# Mutations in a nanobody modelled against a betaproteobacterial anti-anti-sigma factor

The binder covers an acidic loop, a largely hydrophobic helix and the loop leading into that helix on its target, an anti-anti-sigma factor from Betaproteobacteria (possibly one domain of the protein). It is a 120-residue nanobody, reaching this surface through its three binding loops (CDR1, CDR2 and CDR3) and part of its framework. All structures and effects on binding described here come from prediction, not from laboratory tests.

Target: MPVSEKTRDGGKVLCINGGMTIFEAVELREQLSAALTAAPERLAVDLSGVEEIDTAGTQLLIALKRQAAKEGKALEYCLHSAAVLGVIDLLNLAGALGDPVLVASAG

Starting binder: QVQLQESGGGLVQPGGSLRLSCAASGSTGGIAAMGWYRQDPGKGRELVALITSSGIIDYAGSVKGRFTISRDNAKNTVYLEMSSLKPEDTAVYYCNAGRFISSLHMTEFWGQGTQVTVSS

Computed backbone of the complex, before any changes:
């Protein structure tokens, strides 16, 4: 199962295992978007099981944060795999340059 | 291919310290993050600590304040300083690395594991 649930400190944590790539993106988006909408105030997502991530997976992580903001909910990526943390680090470096319009140069 | 070589595991008494090392070799260009997972017998693998080339760090809550991860980017080597060790830290510790295989496309590589045993 690419998405599973566990309980941590009395709250639900969704765990993503396997790939976050173009091949999984549509199904993952549907599952995670629905879980976020159903959550009363917050959703925690554990990314430590993500073994592979590409541009589609990265854009999904960003899209979910935007959805959470629109719905007034707290979305937390509470743990990261090396693949996910590496991509987040790249995005943070781009953000640190202060570019008001960030376009991924890798196209 | 990236190869990860771990060292530093062993047997230690509760309250003791160990230092794990993991060196990456082979096609090491594009390694962005390195770190450690651990696995108890009969349980799932859990994250311990990760560090990126720019110094972003992620720790599991159970090891915060006791373990310190660090990285030598020039040598593609990651270190885990483990202190105040508890029997609950007994596990096989696996080195892990994330590498760009193309722009914004990352995949993971794993070491073979090193045993850490905390026992009287």
């Amino acid at each position: 199962m690419p998405v599973s649930e566990k309980t941590r400190d009395g709250g639900k944590v969704l765990c993503i295992n396997g790939g976050m790539t173009i091949f999984e993106a549509v199904e993952l988006r549907e599952q995670l978007s629905a879980a976020l909408t159903a959550a009363p105030e917050r959703l925690a997502v554990d990314l430590s099981g993500v073994e592979e991530i590409d541009t589609a997976g990265t854009q999904l992580l960003i899209a979910l944060k935007r959805q959470a903001a629109k719905e007034g909910k707290a979305l937390e990526y509470c743990l990261h795999s090396a693949a996910v943390l590496g991509v987040i680090d790249l995005l943070n470096l781009a953000g640190a340059l202060g570019d008001p319009v960030l376009v991924a140069s890798a196209g | 291919q990236v190869q990860l070589q771990e060292s530093g595991g062993g047997l230690v008494q509760p309250g003791g310290s160990l230092r794990l090392s993991c060196a990456a070799s082979g096609s090491t260009g594009g390694i962005a993050a390195m770190g450690w997972y651990r696995q108890d017998p009969g349980k799932g693998r859990e994250l311990v600590a990760l560090i990126t080339s720019s110094g972003i760090i992620d720790y599991a809550g159970s090891v915060k304040g006791r373990f310190t991860i660090s990285r030598d980017n020039a040598k593609n080597t990651v270190y885990l300083e483990m202190s105040s060790l508890k029997p609950e830290d007994t596990a096989v510790y696996y080195c892990n690395a994330g590498r760009f295989i193309s722009s914004l496309h990352m995949t993971e590589f794993w070491g073979q594991g090193t045993q850490v045993t905390v026992s009287s």

Numbering runs sequentially along each chain and follows no antibody scheme. Each round mutates the reference, meaning the best binder so far, and is compared with it.

## Round 1: leucine 50 to valine and isoleucine 56 to arginine

In the binder's CDR2, Leu50 rests against target Ser81, Ala82 and Leu85, and Ile56 against target Asp89. Given these mutations, the model expects improved binding, and this design becomes the reference.

Val50 keeps the Ala82 and Leu85 contacts, while Arg56 lies against Leu85 and forms a salt bridge with Asp89. Pairing that acid with a positive charge plausibly helps, although the two mutations cannot be credited separately.

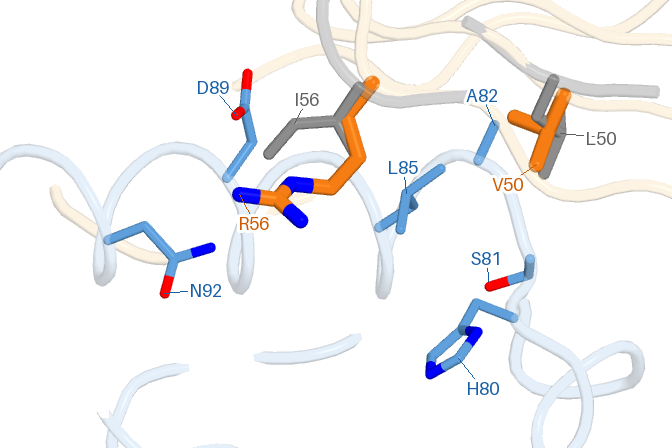
Leucine 50 to valine and isoleucine 56 to arginine near target Ala82, Leu85 and Asp89, with old side chains gray, new ones orange and target residues blue. Only one of the repeated predictions is pictured each time, with dashes for its possible hydrogen bonds; the text goes by what most predictions agree on, which may be fewer bonds.

## Round 2: methionine 106 to arginine

Met106 in CDR3 forms a backbone hydrogen bond with target Ile53 and nestles against Ile53, Ala83, Gly86 and Val87. The takeaway is that predicted binding deteriorates sharply, and the mutation is dropped.

The model cannot place this binder with confidence. The likely difficulty is burying a charge in a nonpolar pocket.

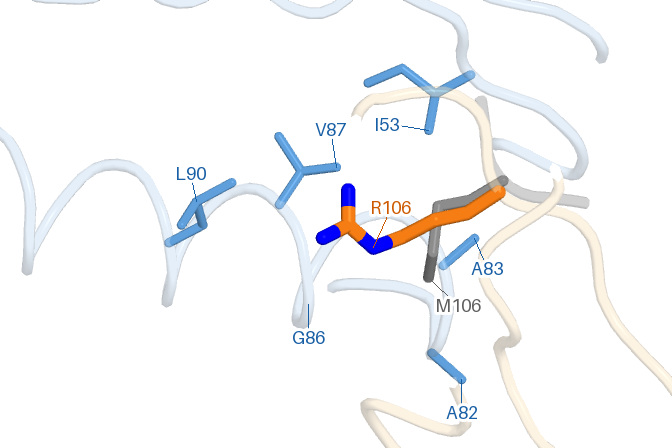
Methionine 106 to arginine among target Ile53, Ala83, Gly86 and Val87.

## Round 3: threonine 107 to tyrosine

Thr107 in CDR3 only grazes target Glu51 and Glu52. The binder carrying tyrosine is predicted to underperform the reference and is set aside.

Tyr107 does lie against Glu52, so the contacts do not explain the loss. A large ring may be awkward beside this acidic loop.

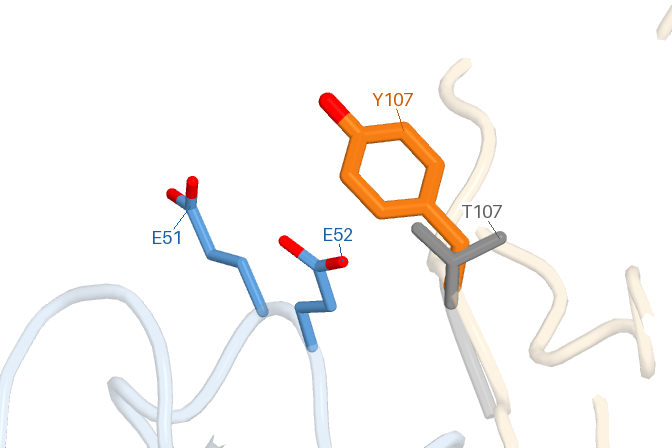
Threonine 107 to tyrosine beside target Glu51 and Glu52.

## Round 4: threonine 52 to tyrosine and arginine 56 to phenylalanine

Both CDR2 residues contact target Leu85 and engage target Asp89, Thr52 by a hydrogen bond and Arg56 by a salt bridge. As for this pair of mutations, the binder ends up binding far worse in the model, and neither is kept.

No reliable arrangement of the complex emerges. Two aromatic rings may crowd the helix and deprive Asp89 of partners, but their separate effects are unknown.

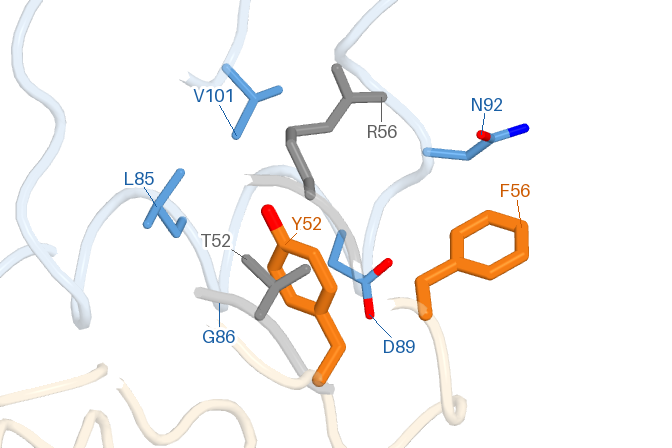
Threonine 52 to tyrosine and arginine 56 to phenylalanine near target Leu85 and Asp89.

## Round 5: glutamate 108 to serine

Glu108 in CDR3 pairs backbones with target Glu51 and contacts Glu51 and Ala83. It also hydrogen-bonds to target Ser81 and the backbone of Ala82 and Ala83. Prediction places the serine variant above the reference, which it replaces.

Ser108 keeps the pairing and adds a hydrogen bond to the Glu51 backbone, giving up the Ser81, Ala82 and Ala83 contacts. Binder Ala32 gains contact with target Gly86, while binder Leu104 leaves target Leu90. A small, neutral residue probably fits this spot better and avoids repelling Glu51.

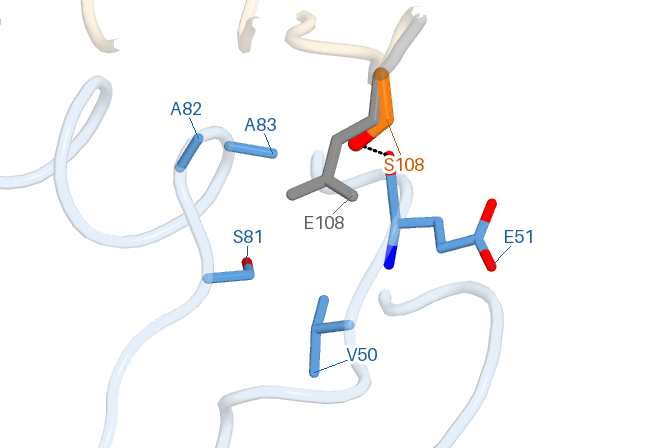
Glutamate 108 to serine near target Glu51, Ser81, Ala82 and Ala83.

## Round 6: serine 53 to lysine and phenylalanine 100 to threonine

Ser53 in CDR2 brushes target Asp89, and Phe100 in CDR3 has no steady target contact in the current reference. With both mutations, predicted binding improves, and the design becomes the new reference.

Lys53 is likewise only marginally in touch with Asp89, Thr100 skims target Leu90, and binder Met106 loses its packing against target Ile53. These contacts do not explain the gain, though added positive charge may suit the acidic surface.

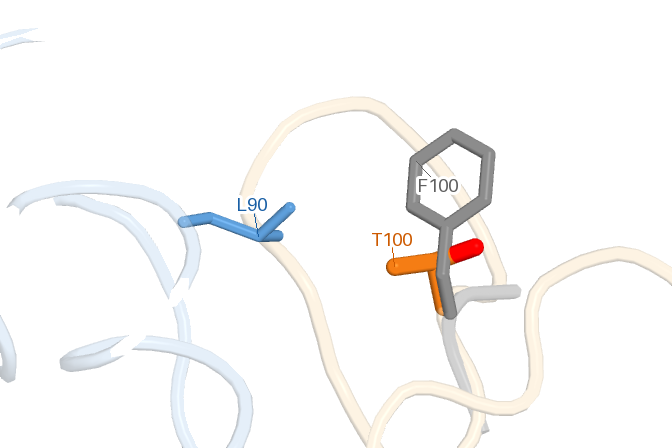
Phenylalanine 100 to threonine near target Leu90.

## Round 7: isoleucine 57 to threonine and threonine 107 to valine

Ile57 in CDR2 grazes target Leu85, as Thr107 does target Glu51 and Glu52. Given these mutations, the model expects essentially unaltered binding, so the reference stays.

Thr57 brushes target Leu85 and Val101, Val107 rests on Glu52, and binder Arg56 gains a hydrogen bond to the target Leu102 backbone. These contacts appear too peripheral to matter.

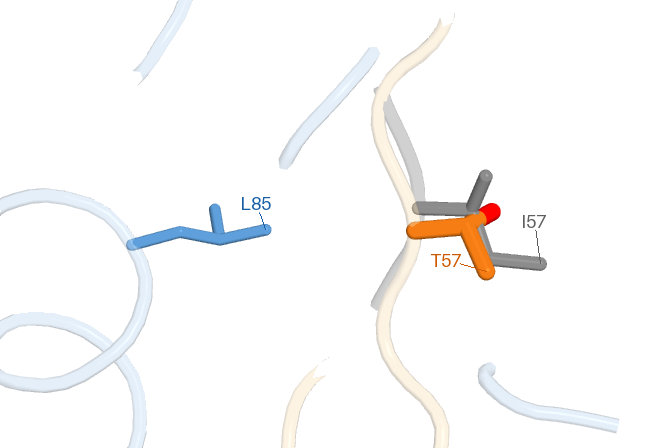
Isoleucine 57 to threonine near target Leu85.

## Round 8: threonine 107 to valine

Thr107, lightly touching target Glu51 and Glu52, now changes alone. The takeaway is that predicted binding holds steady, and threonine is retained.

Val107 contacts Glu52, and binder Leu104 gains contact with target Thr55. Valine is close to threonine in shape, so with the tyrosine result this suggests that size matters more here than the hydroxyl.

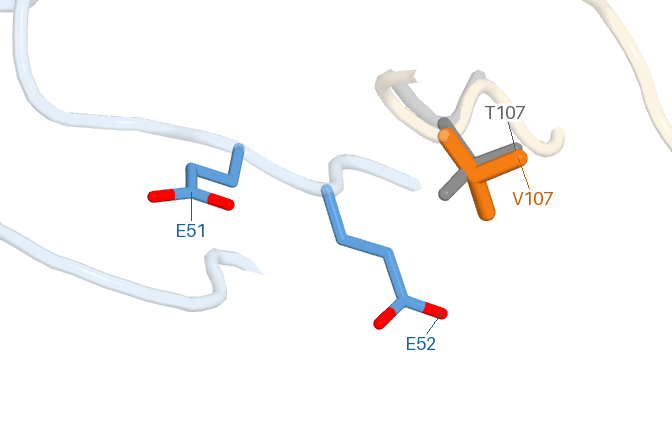
Threonine 107 to valine beside target Glu51 and Glu52.

## Round 9: serine 108 to aspartate

Ser108 lies against target Glu51 and hydrogen-bonds to its backbone through both main chain and side chain. The binder carrying aspartate is predicted to underperform the reference, so serine stays.

Asp108 keeps the backbone pairing, but its side chain bonds to the target Ala83 backbone instead, and binder Thr107 picks up a bond to the Glu51 backbone. As with glutamate, an acid beside Glu51 is probably unfavorable.

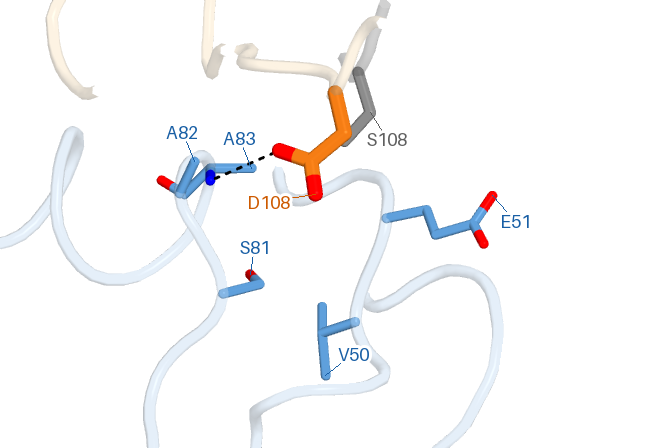
Serine 108 to aspartate near target Glu51 and Ala83.

## Round 10: serine 108 to arginine

The same serine, hydrogen-bonded to target Glu51, now takes a positive charge. As for arginine, the binder ends up with far worse predicted binding, and the mutation is discarded.

Arg108 keeps the backbone pairing, forms a salt bridge with Glu51 and bonds to the target Ser48 backbone, while binder Thr107 again bonds to Glu51. These attractive-looking contacts do not account for the outcome. Since both charges fare worse than serine, the site may have little room for larger, charged groups.

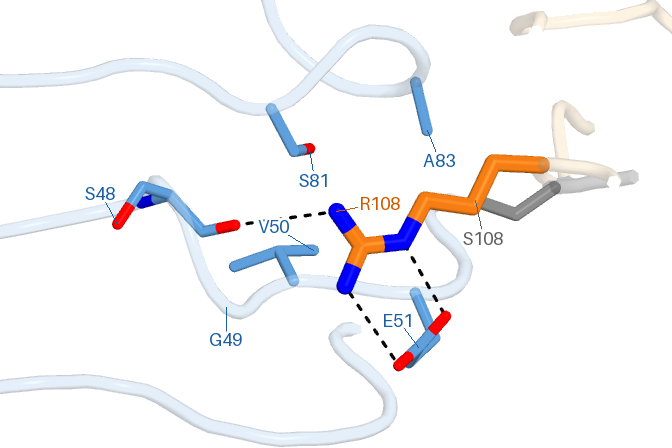
Serine 108 to arginine near target Ser48, Glu51 and Ser81.

## Round 11: serine 103 to leucine and threonine 107 to valine

In CDR3, Ser103 skims target Thr55, and Thr107 skims target Glu51 and Glu52. Prediction places the double mutant level with the reference, which is kept.

Val107 again meets Glu52, whereas Leu103 finds no lasting contact, so its hydrophobic side chain probably goes unused.

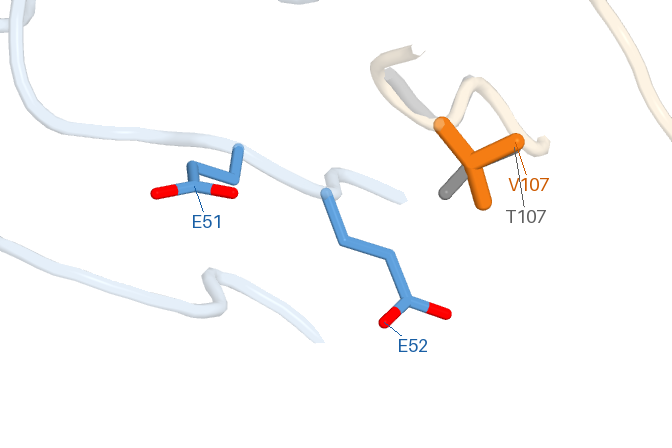
Threonine 107 to valine next to target Glu51 and Glu52.

## Round 12: isoleucine 57 to threonine and serine 103 to leucine

Binder Ile57 and Ser103 make only glancing contact with target Leu85 and Thr55, respectively. With both replaced, predicted binding holds steady, and the reference is unchanged.

Thr57 brushes target Leu85 and Val101, and Leu103 has no consistent partner. Both positions seem to lie at the rim of the interface.

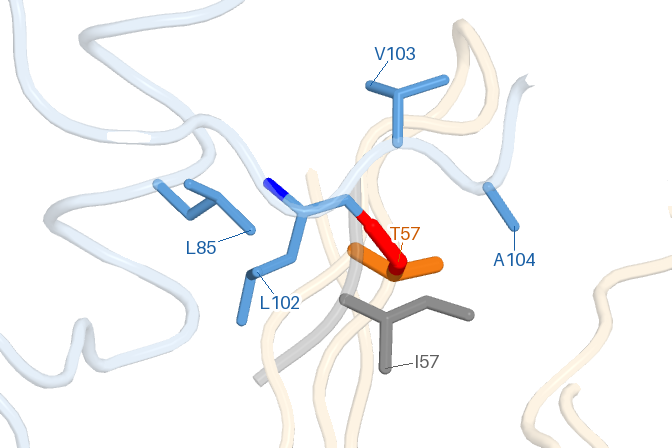
Isoleucine 57 to threonine near target Leu85, Leu102, Val103 and Ala104.

## Round 13: valine 50 to leucine and serine 108 to aspartate

Binder Val50 sits against target Ala82 and Leu85, and Ser108 bonds to target Glu51. Given these mutations, the model expects greatly diminished binding, and neither is carried forward.

Leu50 regains target Ser81, Asp108 and Thr107 bond as in round 9, and binder Met106 reaches target Leu90. The loss exceeds that with aspartate alone, suggesting that the shorter valine fits better against the helix, at least in this background.

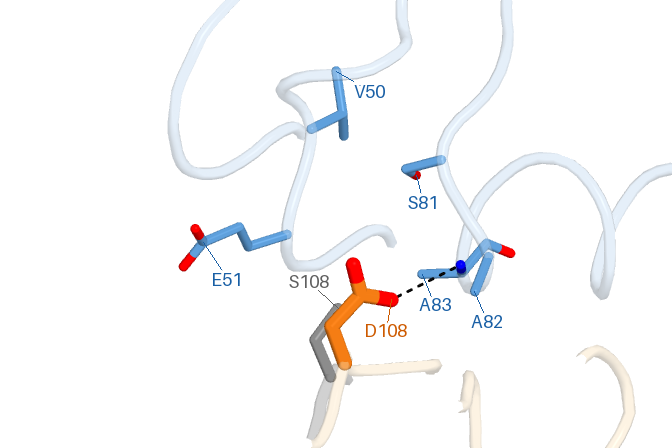
Serine 108 to aspartate between target Glu51 and Ala83.

## Round 14: isoleucine 57 to leucine and serine 103 to glycine

Again the binder residues changed are those grazing target Leu85 and Thr55. The takeaway is that predicted binding stays about the same, and the reference stands.

The Leu57 backbone hydrogen-bonds to target Ser105, binder Arg56 bonds to the target Leu102 backbone, and Gly103 makes no steady contact. Bonds to this terminal stretch of the target seem to add little.

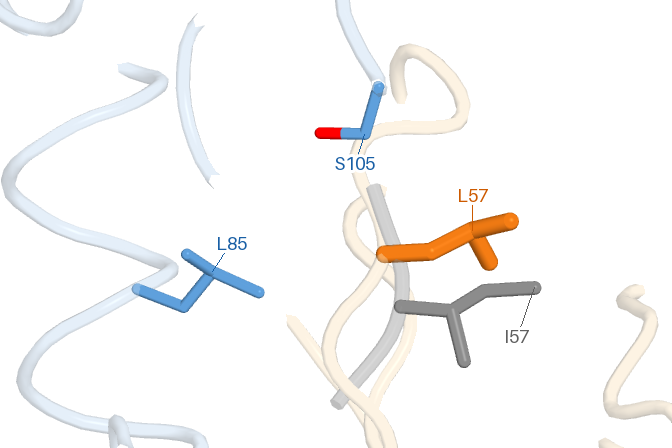
Isoleucine 57 to leucine near target Leu85 and Ser105.

## Round 15: isoleucine 57 to threonine

Ile57, at the edge of target Leu85, now changes alone. The binder carrying threonine is predicted to match the reference and is not adopted.

The bonds to target Ser105 and Leu102 seen in round 14 recur. Polar and nonpolar side chains appear equally acceptable at position 57.

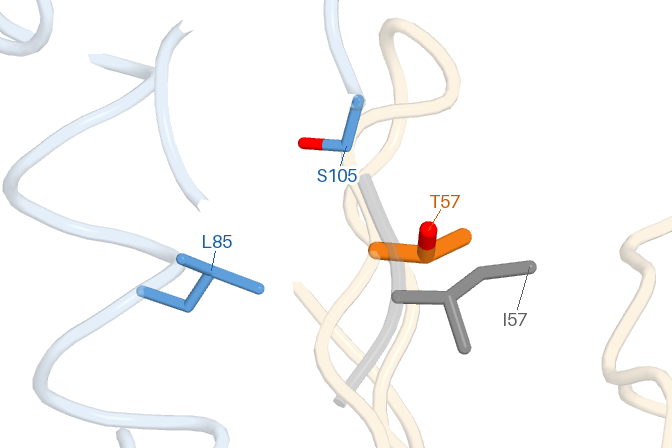
Isoleucine 57 to threonine near target Leu85 and Ser105.

## Round 16: aspartate 58 to glutamate and serine 103 to leucine

Asp58 in CDR2 contacts target Leu79 and hydrogen-bonds to both backbone and side chain of target His80, while Ser103 brushes target Thr55. As for this pair, the binder ends up binding about as well as before in the model, so the reference remains.

Glu58 preserves those interactions and also leans on His80, and Leu103 again lacks a steady partner. Either acid apparently serves the histidine.

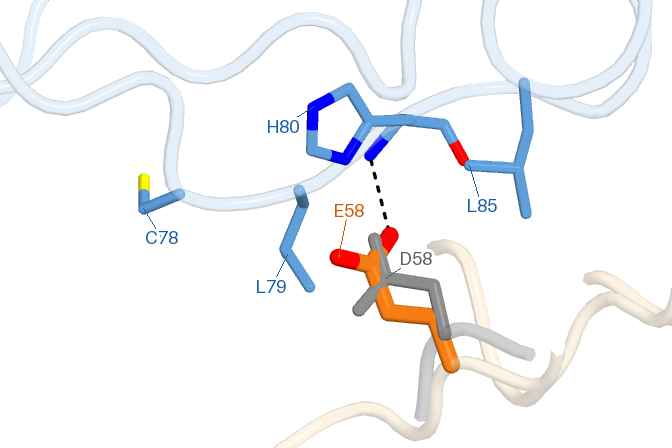
Aspartate 58 to glutamate beside target Leu79 and His80.

## Round 17: methionine 106 to phenylalanine and serine 108 to lysine

Binder Met106 lies against target Ala83, Gly86 and Val87, and the backbones of Met106 and Ser108 pair with target Ile53 and Glu51. Prediction places the double mutant far below the reference, and it is dropped.

Both pairings survive, and Phe106 extends to target Leu90. Lys108 touches target Ser81 but loses serine's extra bond to Glu51. The arginine result makes lysine a likely cause, though phenylalanine is not tested alone.

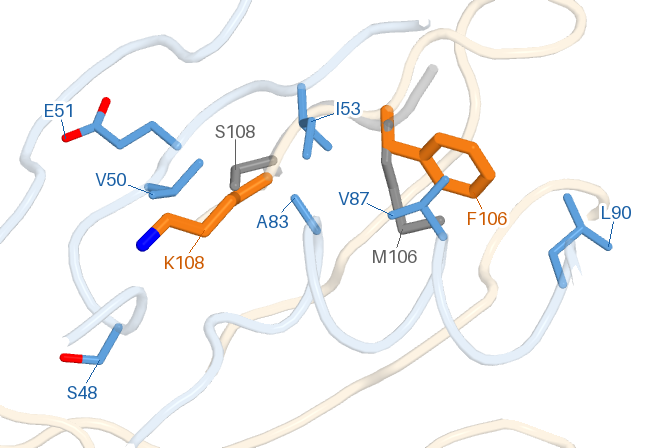
Methionine 106 to phenylalanine and serine 108 to lysine near target Glu51, Ile53, Val87 and Leu90.

## Round 18: leucine 104 to isoleucine

Leu104 in CDR3 pairs backbones with target Thr55 and, in this reference, rests on target Leu90. With isoleucine, predicted binding holds steady, and leucine is kept.

Ile104 trades both interactions for contact with target Leu91, and binder Asp58 gains contact with target Val101. One hydrophobic contact may simply compensate for another.

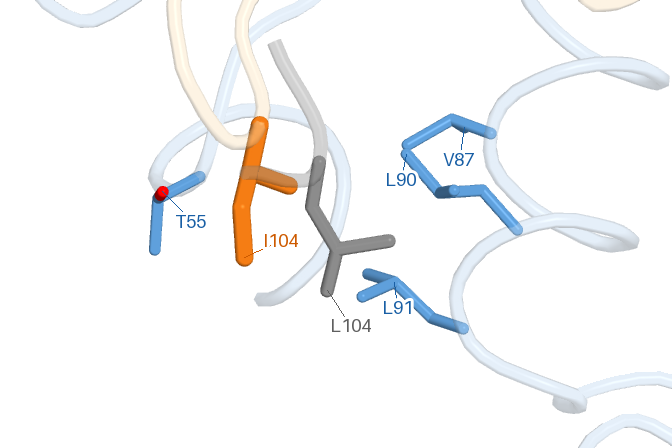
Leucine 104 to isoleucine near target Thr55, Leu90 and Leu91.

## Round 19: serine 103 to threonine

Binder Ser103 makes only a faint contact with target Thr55. Given threonine, the model expects unaltered binding, and the reference stays.

Thr103 has no stable target contact, while binder Asp58 again meets target Val101. The side chain at 103 probably contributes little.

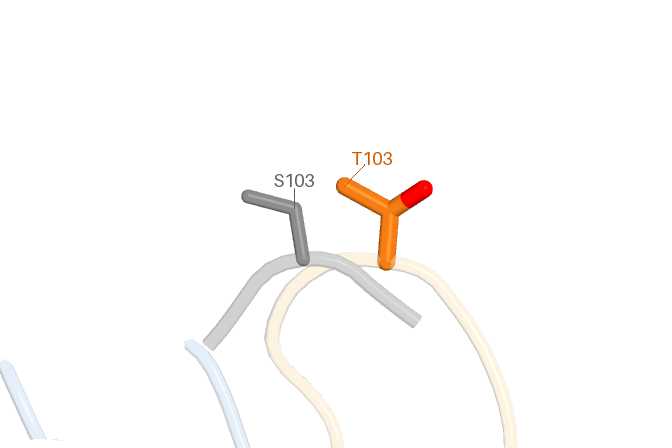
Serine 103 to threonine, with no target residue close enough to be drawn.

## The final design

The best binder is the reference from round 6, carrying Val50, Lys53, Arg56, Thr100 and Ser108. It is predicted to bind far better than the starting design, with a confidently modelled interface.

Final binder: QVQLQESGGGLVQPGGSLRLSCAASGSTGGIAAMGWYRQDPGKGRELVAVITKSGRIDYAGSVKGRFTISRDNAKNTVYLEMSSLKPEDTAVYYCNAGRTISSLHMTSFWGQGTQVTVSS

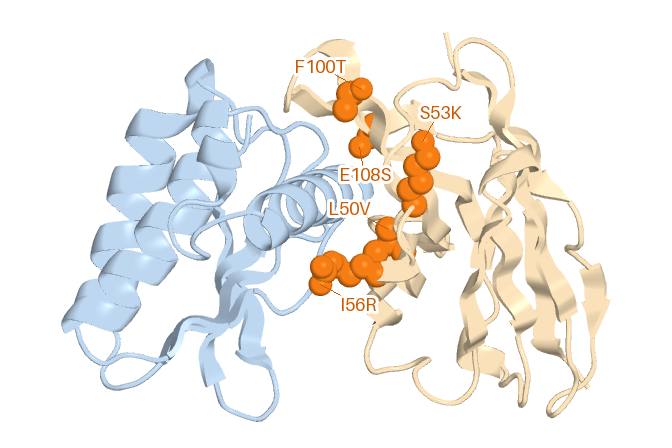
The whole final complex, with the target pale blue, the binder pale orange and side chains that differ from the start as orange spheres.

## What the predictions favor against this target

The predictions favor a CDR3 whose backbone at 104, 106 and 108 pairs with target Thr55, Ile53 and Glu51. Position 106 suits a nonpolar side chain such as methionine against target Ala83, Gly86 and Val87, and 108 suits the small, neutral serine. Position 104 accepts leucine or isoleucine. Binder His105 and Trp110, never varied, hydrogen-bond to target Glu52 and Glu51.

In CDR2, the favored arrangement has a compact valine at 50 against target Ala82 and Leu85, with Thr52, Ser54 and Arg56 supplying polar partners for target Asp89. Either acid at 58 serves target His80. Lys53 and Thr100 are favored as a pair, without a clear structural reason, while binder positions 57 and 103 tolerate every substitution tried.

The predictions argue against arginine at 106, a bulky ring at 107, charged residues at 108, and aromatic rings at 52 and 56 together. Extra contacts alone are a poor guide on this surface, where even a new salt bridge can accompany much weaker predicted binding.